Interviewer: The target is a peptidyl-prolyl cis-trans isomerase from Hymenobacteraceae.

Target sequence: MQQLLKRSALWQLLLAFSFLLGLTSCGDEPDPYDPYANYDYEAQAKADDAMIQAYFKANNITDTVKTASGLYYKVLKPGTGAKPVAGQKVSVHYIGKLVQNEYVFDSSWKRVYPFEFQVGAGKVIKGWDEGLPLMQEGEKAILFIPSHLGYGPVGSYPSIPSGAPLMFEVDLLDIL

Starting minibinder: QILSLDGSKERLREEMRQLKEDNGIDDEEMFQRFMRKLENAENPQEAVQVMGSYRTYVERELQQ

The two are predicted to dock like this:
Amino acid sequence: MQQLLKRSALWQLLLAFSFLLGLTSCGDEPDPYDPYANYDYEAQAKADDAMIQAYFKANNITDTVKTASGLYYKVLKPGTGAKPVAGQKVSVHYIGKLVQNEYVFDSSWKRVYPFEFQVGAGKVIKGWDEGLPLMQEGEKAILFIPSHLGYGPVGSYPSIPSGAPLMFEVDLLDIL
Amino acid sequence: QILSLDGSKERLREEMRQLKEDNGIDDEEMFQRFMRKLENAENPQEAVQVMGSYRTYVERELQQ
């Protein structure tokens, strides 16, 4: 009886291991033009986090929530509604700034209509797809986004430099 | 919008076209390969990565 249990457990471990190896063996051809093939993402994530925390200290920002991905979130005005889930369309207003110097690179307030997008669908930067589900309808919050959840080593010319952490004040107006 | 996939693709299509024109790059086949990669991007980070790679391609062509 113990031999059968040991063989069953070993068999299950072998199947799980083969499954993981199969997922990790996806054979994408390297991009010969990728200027960041050897980029140190771990070092950059540490530098981004340090810059965000230095911003908190300089601006007396406390009571942020840090996610496992390195996103920081702070409620500015609580909402009363539901939280959006992946697949739902939302309507927002926002102001986007660089953490390093508070340069405003984008704002929906300068446009006629709020910005609408489908949450969790890659329609926005990764930090937004993670951050919006934390918010309630009617909430105003600040998101502090390390560069790997934003535009990474490439940035977004001309406004967002390489490796730039971002911050967004976001008003979640409606879940549509 | 700079944060959105659709806004990124719209802007980067024009940026890629302008970079090709400004630098006198004549390789239409390579341009269309990069444009297809841009159109196939699944998020803004992928879209900007394609543009970064096209800039590197252009830089190498100018060194020849």

Every structure and binding outcome discussed here is a computational prediction rather than a measurement.

What does E15Q+T56L do?

Designer: It is predicted to improve binding and becomes the parent sequence. In helix 1, E15 only grazes target Y157, whereas Q15 hydrogen-bonds to its backbone. In helix 3, L56 trades threonine's hydrogen bond to target Y33 for broader nonpolar contact with Y33, D34 and P35. Either replacement could be responsible.

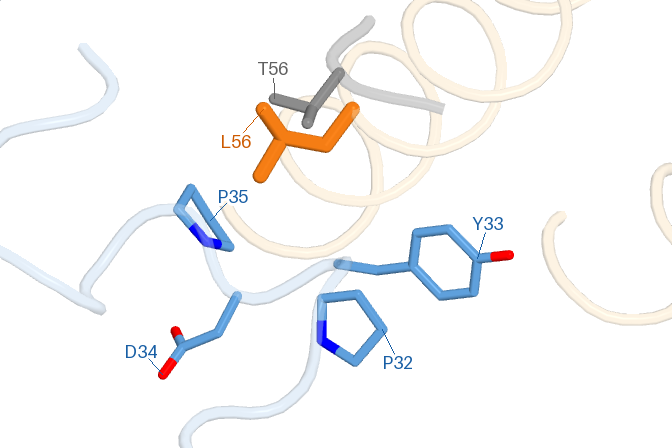
T56L beside target Y33, D34 and P35, with the old side chain gray, the new orange and target residues blue. Only one of the repeated predictions is pictured each time, with dashes for its possible hydrogen bonds; some don't hold up in repeat predictions, and the text doesn't count them.

Interviewer: How about L56E+R60H, in helix 3?

Designer: This mutant is inferior by the score. H60 still meets target Y33, but E56 loses contact with target D34, perhaps because their negative charges repel.

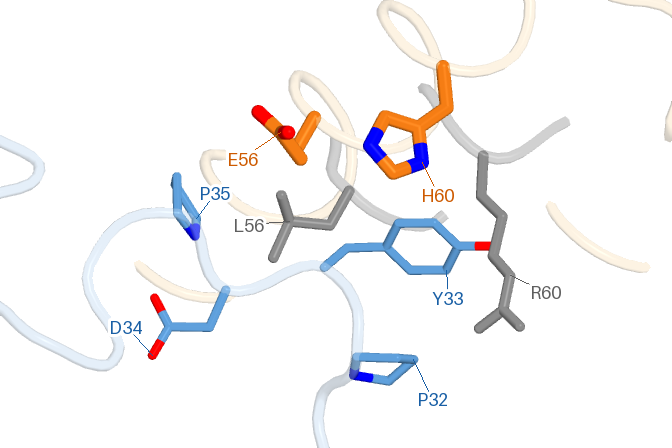
L56E+R60H near target Y33, D34 and P35.

Interviewer: And L3T+L5A+R55E?

Designer: It is predicted to impair binding severely, and no reliable pose emerges. In the parent sequence, L3 reaches from the N-terminal loop into a target pocket of Y94, F115, V124, W128 and F168. L5 lies against target K123, while R55 only brushes Y157. Small, polar threonine probably suits that greasy pocket poorly.

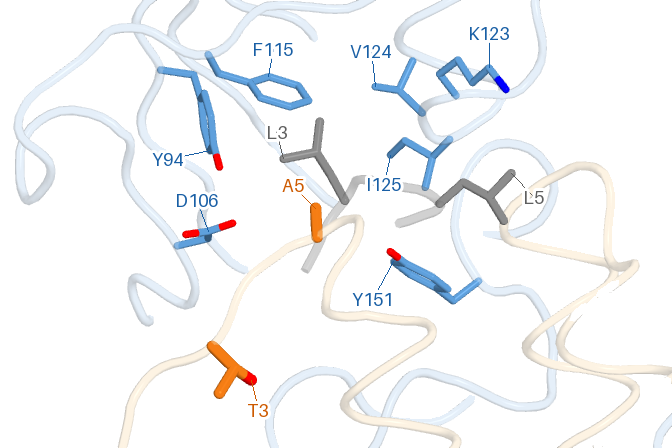
L3T+L5A overlaid on the earlier pose, near target Y94, F115 and K123.

Interviewer: What happens with P44Q+Q45H+V48F, in helix 3?

Designer: The mutant is far inferior by the score, and its placement is uncertain. P44 and V48 normally cover target V124, I125, Y151 and V154, while Q45 hydrogen-bonds to target Y36 and K126. Reshaping all three may spoil that fit.

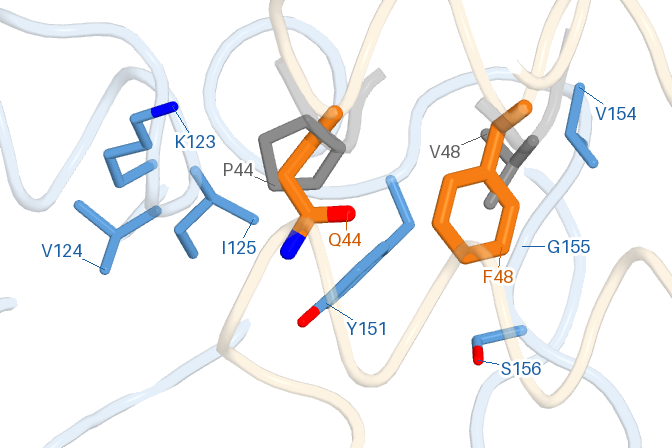
P44Q+V48F beside target V124, I125, Y151 and V154.

Interviewer: And Q45L+S53F?

Designer: Binding is predicted to be greatly impaired, with no dependable pose. Leucine cannot make Q45's side-chain hydrogen bonds, and phenylalanine may crowd the spot where S53 bonds to the backbone of target Y33.

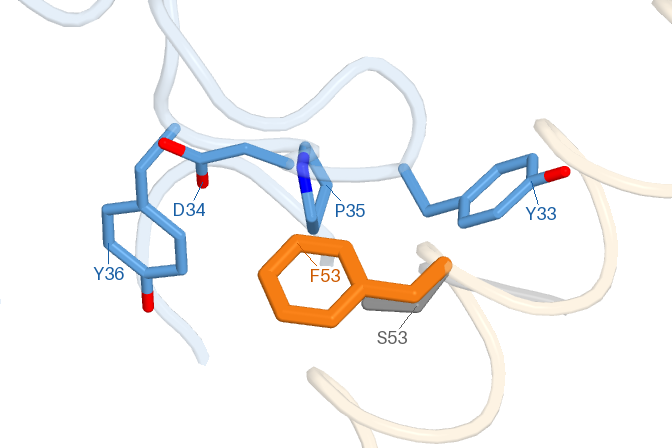
S53F overlaid on the earlier pose, beside target Y33 through Y36.

Interviewer: What about P44A+R55K+R60V?

Designer: It is far inferior by the score and has no clear placement. Shorter side chains might weaken P44's contact with target V124, I125 and Y151, or R60's with Y33. R55 has little contact to lose.

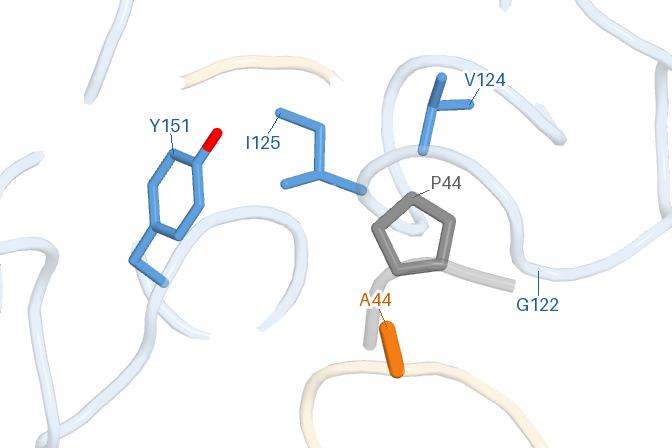
P44A near target V124, I125 and Y151.

Interviewer: How does I2Y+E42D+V48I fare?

Designer: Superior by the score, it becomes the parent sequence. In the N-terminal loop, Y2 keeps isoleucine's contacts with target F105 and I160, and adds S156 and hydrogen bonds to S159. A ring with a hydroxyl plausibly suits this partly polar surface. The larger I48 also reaches target S156, while loop residue 42 stays peripheral. Their contributions cannot be separated.

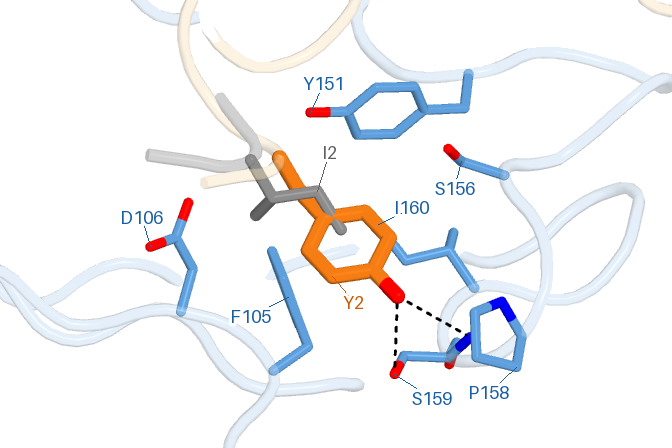
I2Y among target F105, S156, S159 and I160.

Interviewer: And L3I+N43S+I48F?

Designer: This is predicted to impair binding sharply. I3 loses target V124 and a backbone hydrogen bond to D106, suggesting that side-chain branching matters. Loop residue S43 withdraws from target G122, and F48 exchanges target S156 for I125.

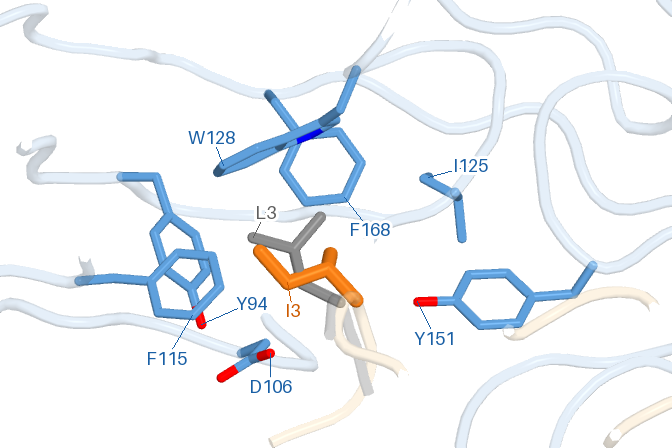
L3I among target Y94, F115, W128 and F168.

Interviewer: What does L3P+I48A+Y57F give?

Designer: A far inferior mutant by the score, without a trustworthy pose. Proline lacks leucine's backbone NH and restricts the loop, while alanine offers less surface to target Y151 and V154. Both seem more disruptive than removing the hydroxyl of Y57, which rests on target Y33.

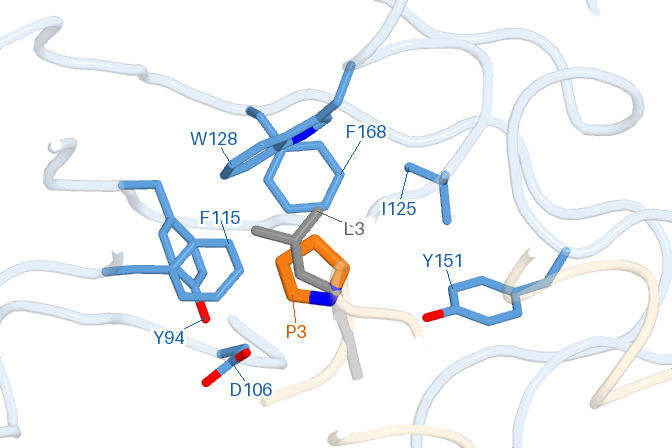
L3P near target D106, I125 and Y151.

Interviewer: And Y2L+L3S+Q49I?

Designer: It is predicted to impair binding greatly. L2 loses the hydrogen bonds to target S159. S3 retains backbone bonds to target I125 and Y151 but gives up leucine's pocket packing. I49, like glutamine, touches target P35 and Y36, so the loop replacements look likelier causes.

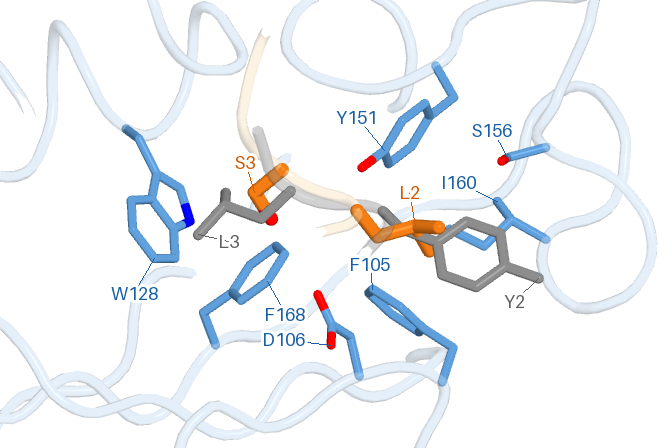
Y2L+L3S beside target F105, W128 and F168.

Interviewer: How about Y2P+K37A+S53Q?

Designer: By the score, it is far inferior. The binder sits differently, with P2 taking over the pocket from L3. Helix 2 residue 37, previously without a steady contact, meets target P35 and Y36, and residue 53 moves from target Y33 to P35 and A37.

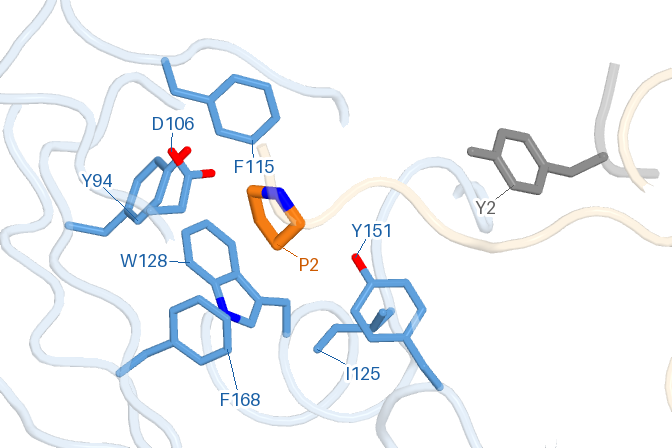
Y2P near target Y94, F115 and W128, with the old binder overlaid on the new pose.

Interviewer: And Y2F+L3F?

Designer: The pair is predicted to impair binding strongly. Lacking the hydroxyl, F2 makes no hydrogen bonds to target S159. F3 touches the same pocket residues as leucine but loses backbone bonds to target D106 and Y151, perhaps because its bulk displaces the loop.

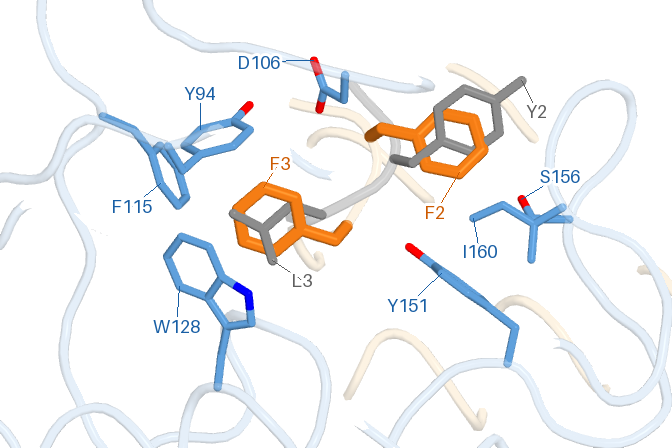
Y2F+L3F near target D106, W128 and Y151.

Interviewer: What about L3M+Q15Y+R60W?

Designer: This mutant is far inferior by the score. Flexible M3 loses target V124, F168 and the backbone bond to D106. Y15 leans on target Y157 instead of hydrogen-bonding to it, while W60 stays against target Y33.

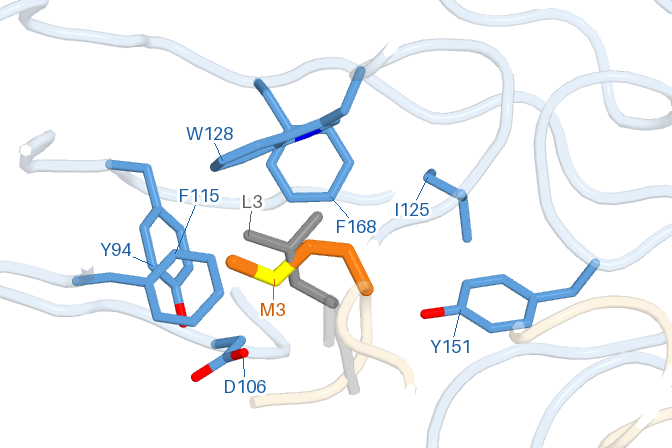
L3M among target Y94, W128 and F168.

Interviewer: And Q1D+L3F+S53M?

Designer: Binding is predicted to be heavily impaired. F3 again loses its backbone bonds to target D106 and Y151. Terminal D1 lacks glutamine's hydrogen bond to target Y94, and M53 gains target P35 but forfeits serine's bond to Y33.

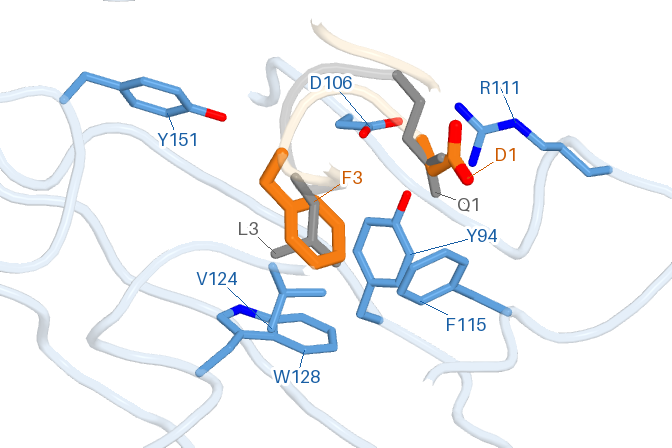
Q1D+L3F beside target Y94, D106 and F115.

Interviewer: How does L5Y+Q49E do?

Designer: It is far inferior by the score, with no settled pose to explain why. Tyrosine may fit poorly where L5 meets target K123, or a negative charge may be unwelcome beside target P35 and Y36.

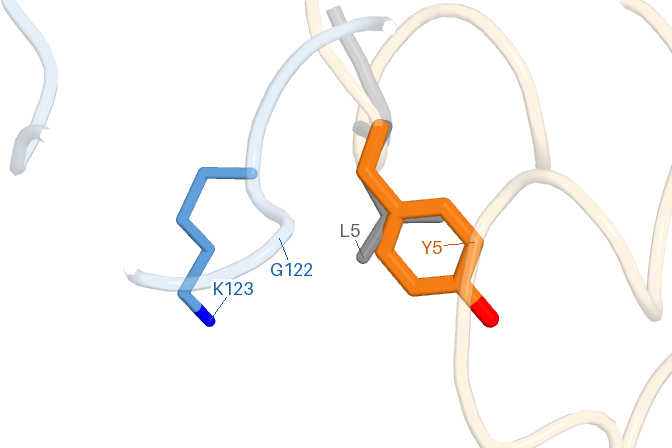
L5Y beside target G122 and K123.

Interviewer: And F34W+R60H?

Designer: Predicted binding is essentially unchanged, so the parent sequence stays. Both positions, in helices 2 and 3, still rest against target Y33, which seems to accept varied partners.

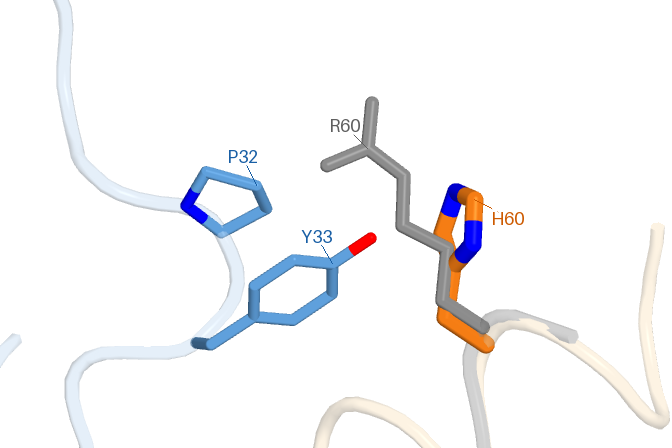
R60H beside target P32 and Y33.

Interviewer: What about Q49R+S53F+L56V?

Designer: It is predicted to impair binding. R49 gains a salt bridge to target D34 but leaves P35 and Y36. F53 packs more widely yet loses the hydrogen bond to target Y33, and the shorter V56 keeps only target P35. The gains apparently fail to offset the losses.

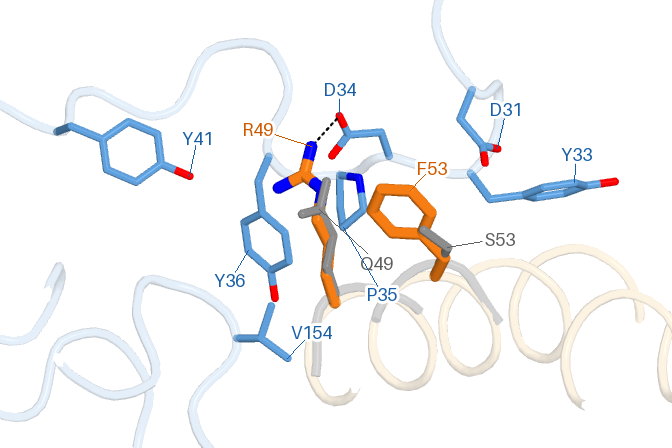
Q49R+S53F near target Y33, D34, P35 and Y36.

Interviewer: Which design comes out best overall?

Designer: The one carrying I2Y+E15Q+E42D+V48I+T56L, which is far superior to the start by the score.

Final sequence: QYLSLDGSKERLREQMRQLKEDNGIDDEEMFQRFMRKLENADNPQEAIQVMGSYRLYVERELQQ

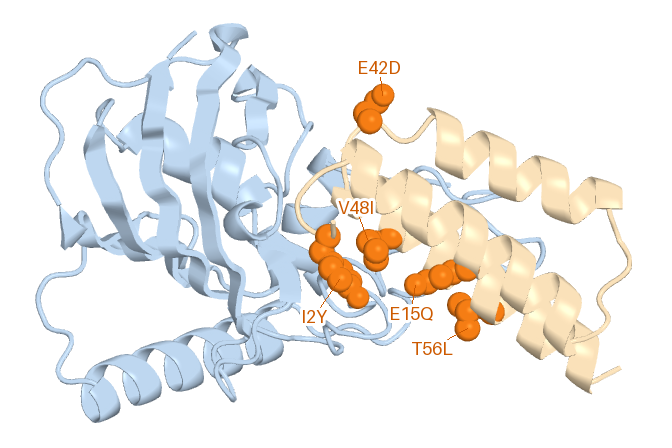
The final complex, with the target pale blue, the binder pale orange and side chains that differ from the start as orange spheres.

Interviewer: What does this target want from a binder?

Designer: The predictions favor an N-terminal loop with leucine at position 3 filling the aromatic pocket, held by backbone hydrogen bonds to target D106, I125 and Y151. Beside it they favor tyrosine at 2, bonding to target S159, and in helix 1 glutamine at 15, bonding to target Y157.

Along binder helix 3, they favor nonpolar P44 and I48 against the target's hydrophobic surface, L56 over target Y33 through P35, and hydrogen bonding from Q45 and S53. Binder positions 34 and 60 appear more tolerant.

They disfavor proline in the N-terminal loop, glutamate at 56, and bulk that costs hydrogen bonds. Every mutant replacing L3 is far inferior by the score, even with another hydrophobic residue. Since replacements always come in groups here, each single-position preference remains an inference.